# Mutating a minibinder against an Archangiaceae thioredoxin family protein

The target is a thioredoxin family protein from Archangiaceae.

Target sequence: MPGKVTVFDFYADWCPPCRKVDAHMFALLNARRDIAYRKLNVVSWDSPLAKRHLGQVENLPYLVVYGKDGKLVRTVKGFDLAALDAALAEGGAR

Starting binder: LLHIHKADGVTIMVRILNDQKALVTITDGKRTVKVIVKNNGRETVKLSKKKTVTAVRKNRVVMVTLTVGKRVYQLLAADGVETEDEDQ

Folding the sequences together gives this model.
């Protein structure tokens, strides 16, 4: 999305820390209007999304942040809200 | 836009109607319950002793939490939020 920071959030219902990311994003989506948030349910490690993007990922949550310029800022592997917040701030400054 | 989540035999559907109202539809077996969640509103539906659905809306975002005993499931619904299921 032009003018927006895009977050891809790979999650699963069997992943309790993934729900903590949801609560964090609930607050952020209300605080900022420049975030496009795409949640992708990894039902199994064999899904096309898992094979394409999560081949080397052993744990969820897994997040990918793109800046407003459409370029990758970083991936956030595992539950790390500080890293996510930093990526969102960097993506928004671009 | 219609957001759907299914867990433990419960289907939760959220349709954000406008700035003031979102329709939350909960299906549990034969039973269907519909509630309107207003901006800055909170609605709680007890489906059974151990099954509770709480919907919270703050401005443009609705968060629905389904609790089944000790298990907790969450759905976020908003413009700019899309959820995709790769097993379909």
């Amino acid at each position: 999305m032009p003018g927006k920071v895009t977050v891809f959030d790979f999650y699963a219902d069997w992943c309790p820390p993934c729900r903590k990311v949801d609560a964090h994003m609930f607050a952020l989506l209300n605080a900022r209007r420049d975030i496009a948030y795409r949640k992708l349910n990894v039902v199994s490690w064999d899904s096309p999304l898992a094979k394409r993007h999560l081949g080397q990922v052993e744990n969820l949550p897994y997040l990918v942040v793109y800046g407003k310029d459409g370029k990758l800022v970083r991936t956030v592997k595992g539950f790390d809200l500080a890293a996510l917040d930093a990526a969102l701030a960097e993506g928004g400054a671009r | 836009l219609l957001h759907i989540h299914k867990a433990d035999g419960v289907t939760i559907m959220v349709r954000i109607l406008n700035d003031q109202k979102a329709l939350v539809t909960i299906t549990d077996g034969k039973r269907t319950v519909k509630v309107i969640v207003k901006n800055n509103g909170r609605e709680t539906v007890k489906l059974s002793k151990k099954k509770t659905v709480t919907a919270v809306r703050k401005n443009r975002v609705v968060m629905v939490t389904l609790t089944v005993g000790k298990r907790v499931y969450q759905l976020l619904a908003a413009d700019g939020v899309e959820t995709e299921d790769e097993d379909q």

All structures and binding outcomes here were computed, and none was measured in an assay.

## 1. D87E

With D87E, predicted association was on par with the starting binder, which remained the current lead. Binder D87 had rested against target V43, whereas the longer glutamate formed a salt bridge with target R52. Trading one contact for the other brought no apparent gain.

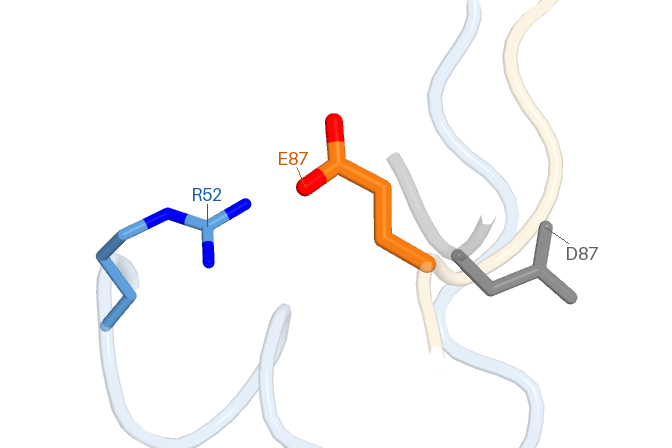
D87E near target R52, with the old binder laid onto the new pose; old side chains are gray, new ones orange and target residues blue. Dashes in these pictures mark polar contacts in a single prediction; only those that persist from model to model count as bonds in the text.

## 2. M63K, E86V, D87P

Once M63K, E86V and D87P were introduced, the binder was predicted to be weaker, and they were dropped. The original residues had contacted target F26, L49 and V43, respectively, but the variant could not be placed reliably. A charged lysine against an aromatic ring is one suspect, though proline could also have constrained the binder's tail.

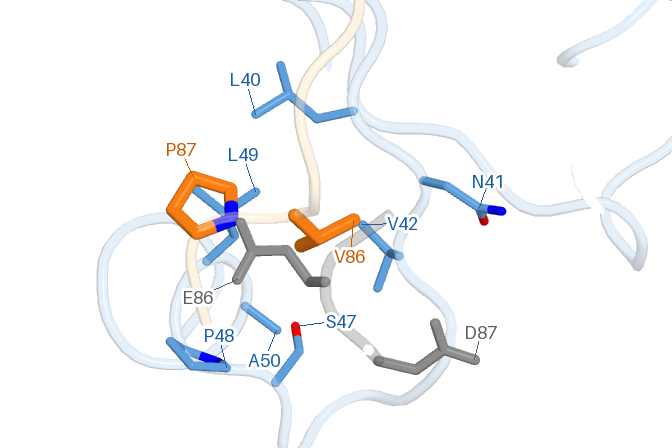
E86V and D87P laid onto the earlier pose, near target L40, N41, P48 and L49.

## 3. V81A, E86S

V81A and E86S yielded a looser binder in the prediction and were discarded. Binder V81 had lain against target Y37, and E86 against target L49. Smaller side chains may have given up that coverage, but the variant's pose was too uncertain to tell.

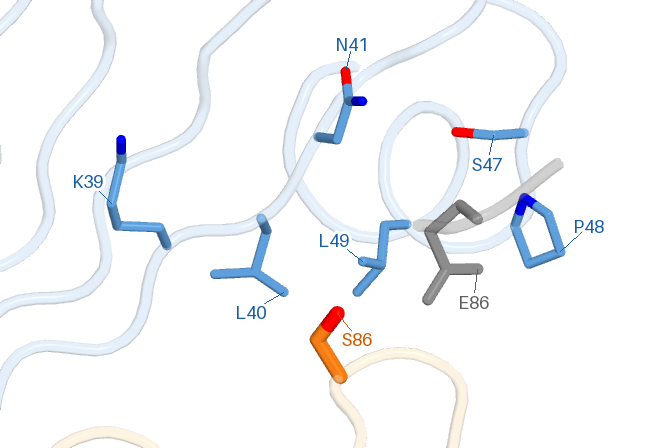
E86S laid onto the earlier pose, near target S47, P48 and L49.

## 4. G80N, E84I

The computed call on G80N with E84I was better, making this the current lead. Binder N80 kept the backbone pairing with target Y37, lost glycine's hydrogen bond to target R38, and gained one to the backbone of target I35. Binder I84 preserved the pairing with target K39 and N41 while adding hydrophobic contact with L40. Either mutation could have reinforced this strand-to-strand junction.

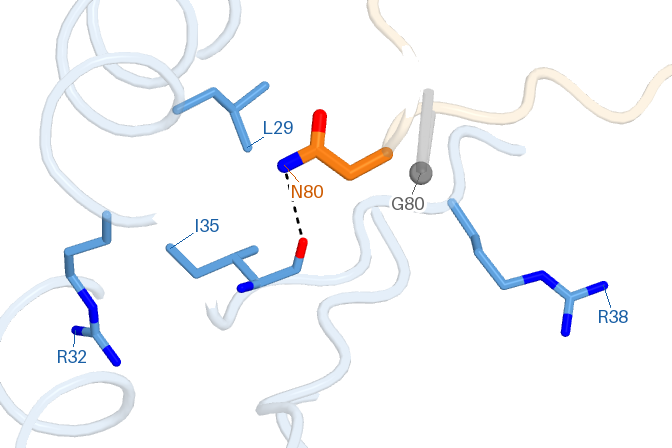
G80N with target L29, R32, I35 and R38.

## 5. R60N, V72S

With R60N and V72S, modelled binding was essentially unaffected, so neither was kept. Binder R60 had hydrogen-bonded to target L29 and N30 but sat close to the like-charged R33, while asparagine only grazed N30. Lost bonds and relieved repulsion may have cancelled. Binder S72 retained valine's contacts with target R19, including the backbone hydrogen bond.

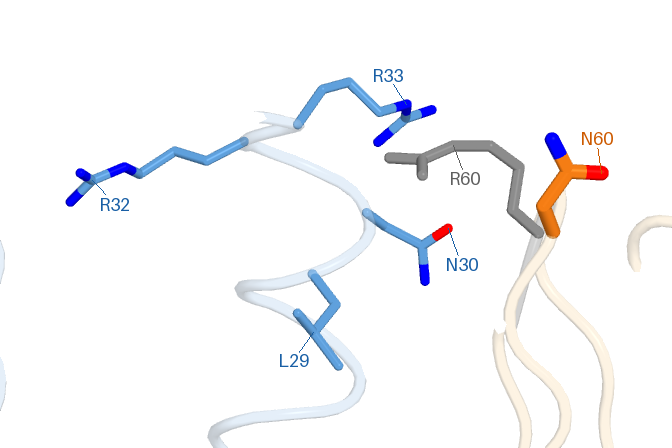
R60N with target L29, N30, R32 and R33.

## 6. L76V, E82M

Following L76V and E82M, predicted binding was about the same, and the current lead stayed. Binder L76 had touched target D22, F26 and Y37, but valine reached only D22. Binder M82 gave up the salt bridge to target R38, yet lay against it and kept the backbone pairing with Y37 and K39. That pairing may have mattered more than the charge.

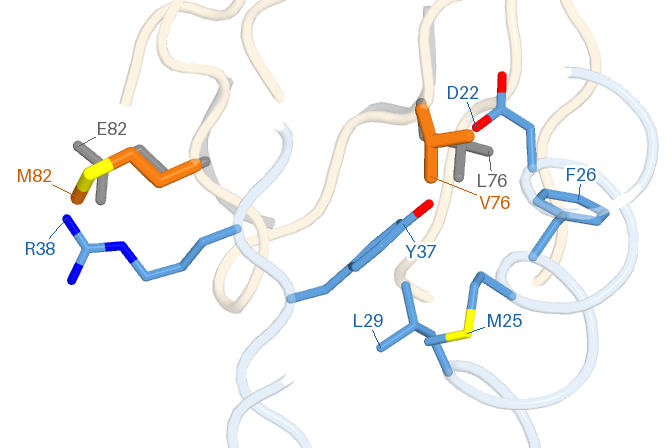
E82M and L76V with target D22, F26, Y37 and R38.

## 7. H5K

For the binder carrying H5K, predicted association was favored over the current lead, which it replaced. Histidine had only brushed target Y11, D13 and N41. Lysine hydrogen-bonded to Y11 and formed a salt bridge with D13, and binder T83 picked up contact with target K39. A long, positively charged side chain appeared well suited to this acidic loop residue and its neighboring tyrosine.

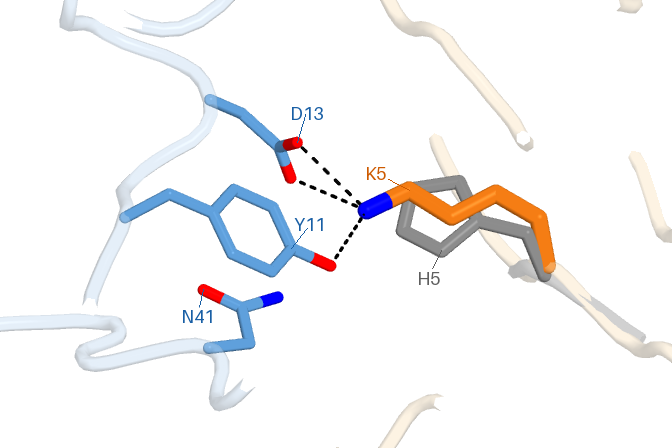
H5K with target Y11, D13 and N41.

## 8. R42K

Once R42K was introduced, the binder was predicted to be neither tighter nor weaker, and the mutation was left out. Neither residue engaged the target consistently. Elsewhere, binder M63 gained contact with target A23 and binder D85 lost its hydrogen bond to target N41.

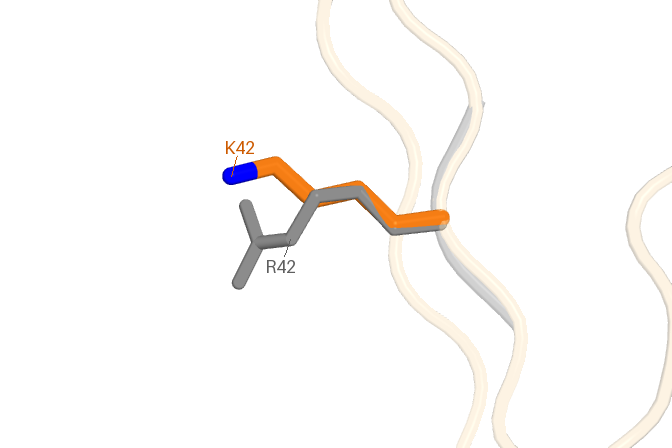
R42K, with no target residue close enough to draw.

## 9. K58L, N59L

K58L and N59L yielded a modelled binder equivalent to the current lead and were not retained. Binder L58 kept the contact with target F26 and the backbone hydrogen bond to target N30. Its packing against N30 was lost, but binder L59 settled there instead. The extra hydrophobicity seemed to add little beside this helix.

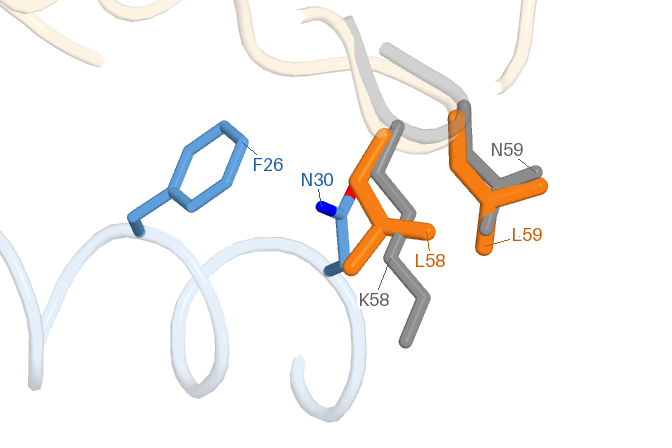
K58L and N59L with target F26 and N30.

## 10. T25I, E43K

The computed call on T25I with E43K was no real difference, so the current lead stood. Neither binder position made lasting contact with the target before or after, which may explain why even a charge reversal was tolerated.

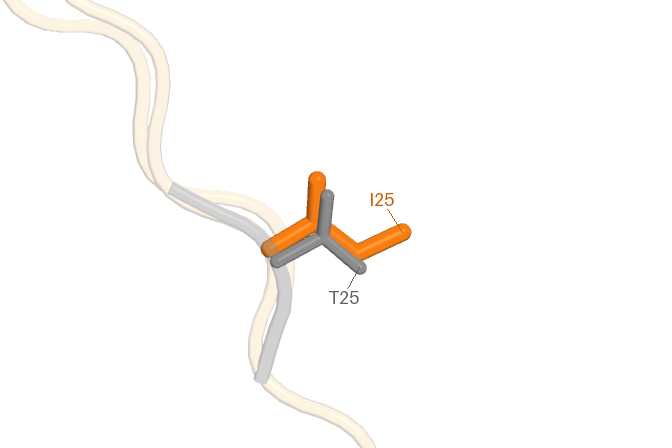
T25I, with no target residue close enough to draw.

## 11. T83W

With T83W, predicted binding suffered, and threonine stayed. Tryptophan touched the same target residues, Y11 and K39, while binder D85 lost its hold on target N41. The bulky ring may have crowded the junction, though the contacts alone did not establish that.

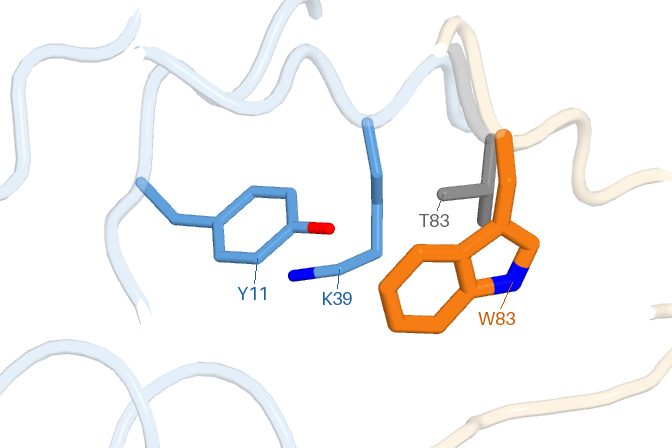
T83W with target Y11 and K39.

## 12. K5E

Following K5E, predicted binding was greatly reduced, so lysine was retained. The hydrogen bond to target Y11 and the salt bridge to D13 vanished, as did more distant contacts with target D22, K39 and N41. Glutamate was probably repelled by D13. Together with step 7, this pointed to a preference for positive charge at binder position 5.

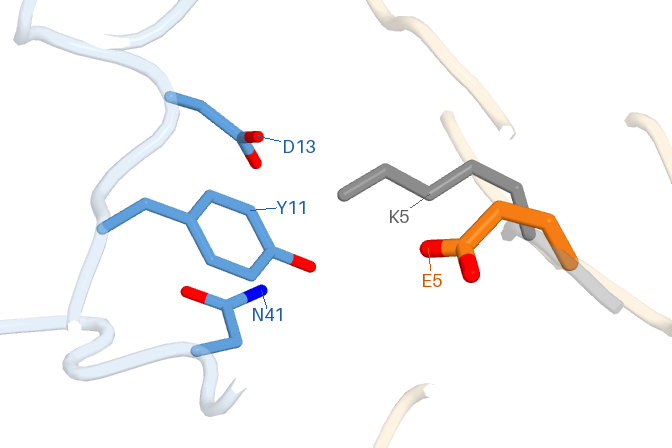
K5E with target Y11, D13 and N41.

## 13. E82D

With E82D, predicted association was on par with the current lead, which was kept. The shorter aspartate preserved the salt bridge to target R38 and the backbone pairing with Y37 and K39. As in step 6, the position seemed tolerant while that pairing held.

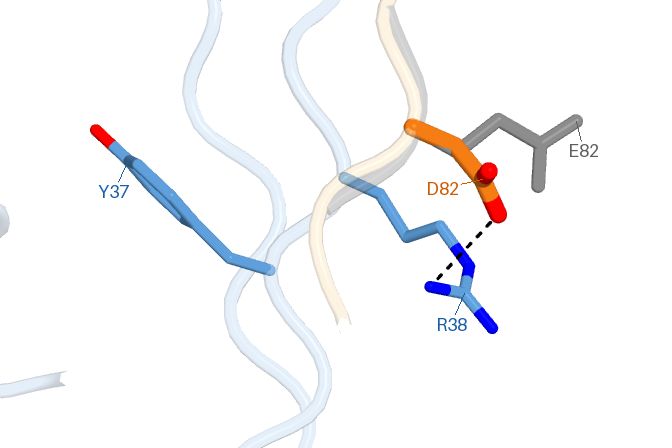
E82D with target Y37 and R38.

## 14. E43T, T83Q

Once E43T and T83Q were introduced, the binder was predicted to be tighter and became the current lead. Binder position 43 stayed out of steady contact, and Q83 touched target Y11 and K39 more lightly than threonine had. Binder M63, V81 and I84 gained contacts with target A23, K39 and R38, respectively, while binder K58 loosened from target N30 and D85 from target N41. The strand may have seated better, but neither mutation could be credited alone.

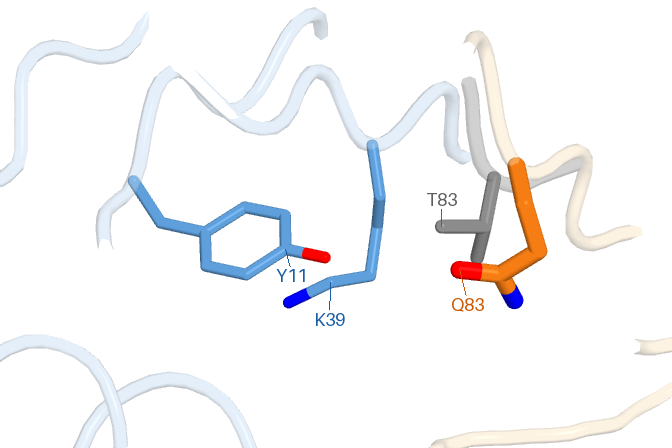
T83Q with target Y11 and K39.

## 15. A78G, I84E

A78G and I84E yielded a much looser predicted binder and were rejected. Binder E84 formed a salt bridge with target R38 and still touched L40, while position 78 had no stable target contact either way. Contacts shifted elsewhere, with binder M63 leaving target D22 and A23, and binder N80 bonding to target K4. These changes did not clearly explain the drop. Isoleucine may suit L40 better, consistent with step 4, or glycine may have made the binder's loop too flexible.

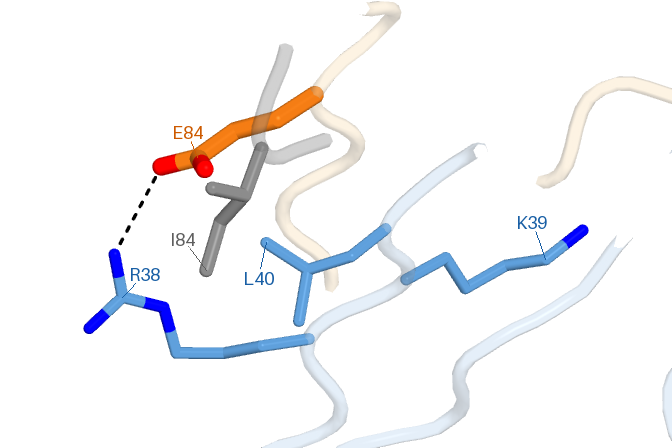
I84E with target R38, K39 and L40.

## 16. D85Q

The computed call on D85Q was better, and it entered the current lead. Aspartate had no persistent target contact by this point. Glutamine hydrogen-bonded to target N41 and lay against N41 and V43, while binder L76 gained contact with target M25. The longer, neutral amide probably reached this polar and hydrophobic patch more easily.

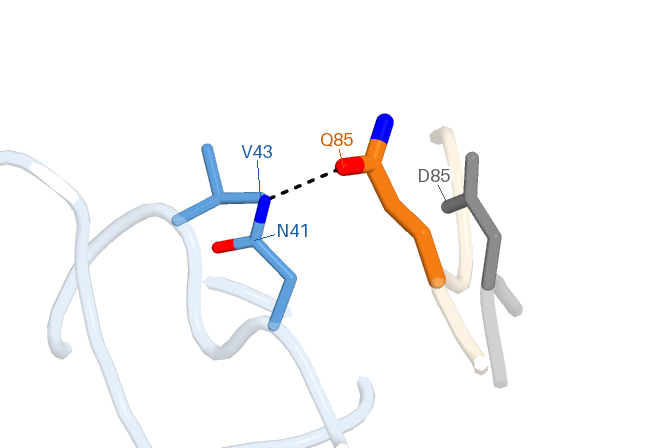
D85Q with target N41 and V43.

## 17. T25I, V56T, N59G

With T25I, V56T and N59G, predicted binding improved, and all three were kept. Binder T56 sat against target F26, which valine had only skimmed. Position 59 still just grazed target N30, and position 25 remained out of contact. Binder V61 lost contact with target N30, and M63 with target A23. Closer contact with F26 was a plausible contributor, but no variant isolated it.

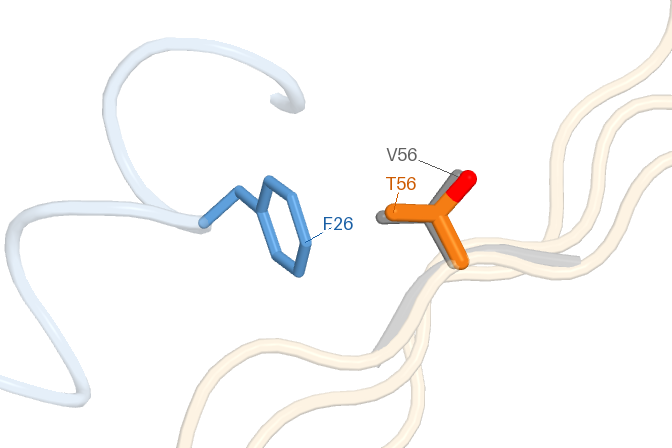
V56T with target F26.

## What the target wants

The best design came from step 17 and was predicted to bind far better than the start, with a confidently modelled interface. It carried H5K, T25I, E43T, V56T, N59G, G80N, T83Q, E84I and D85Q.

Final binder: LLHIKKADGVTIMVRILNDQKALVIITDGKRTVKVIVKNNGRTTVKLSKKKTVTATRKGRVVMVTLTVGKRVYQLLAADNVEQIQEDQ

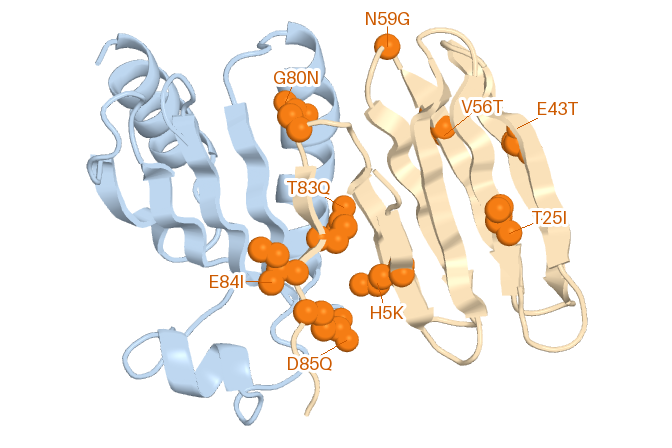
The final complex, with the target pale blue, the binder pale orange and side chains that differ from the start as orange spheres.

The predictions favored a binder strand whose backbone, at positions 80, 82 and 84, paired with target Y37, K39 and N41. The best design had asparagine at 80, valine at 81 and a hydrophobic isoleucine at 84 against target L40, although these were only changed alongside other mutations. Position 82 accepted either acidic residue, or methionine alongside L76V. Binder positions 56, 58, 61, 63 and 76 covered target F26, mostly with uncharged side chains.

The clearest predicted preferences were lysine at binder position 5, facing target Y11 and D13, and glutamine at 85, against target N41 and V43. The predictions argued against glutamate at 5 and tryptophan at 83. They also disfavored the combinations A78G/I84E, V81A/E86S and M63K/E86V/D87P, without singling out a culprit in any of them.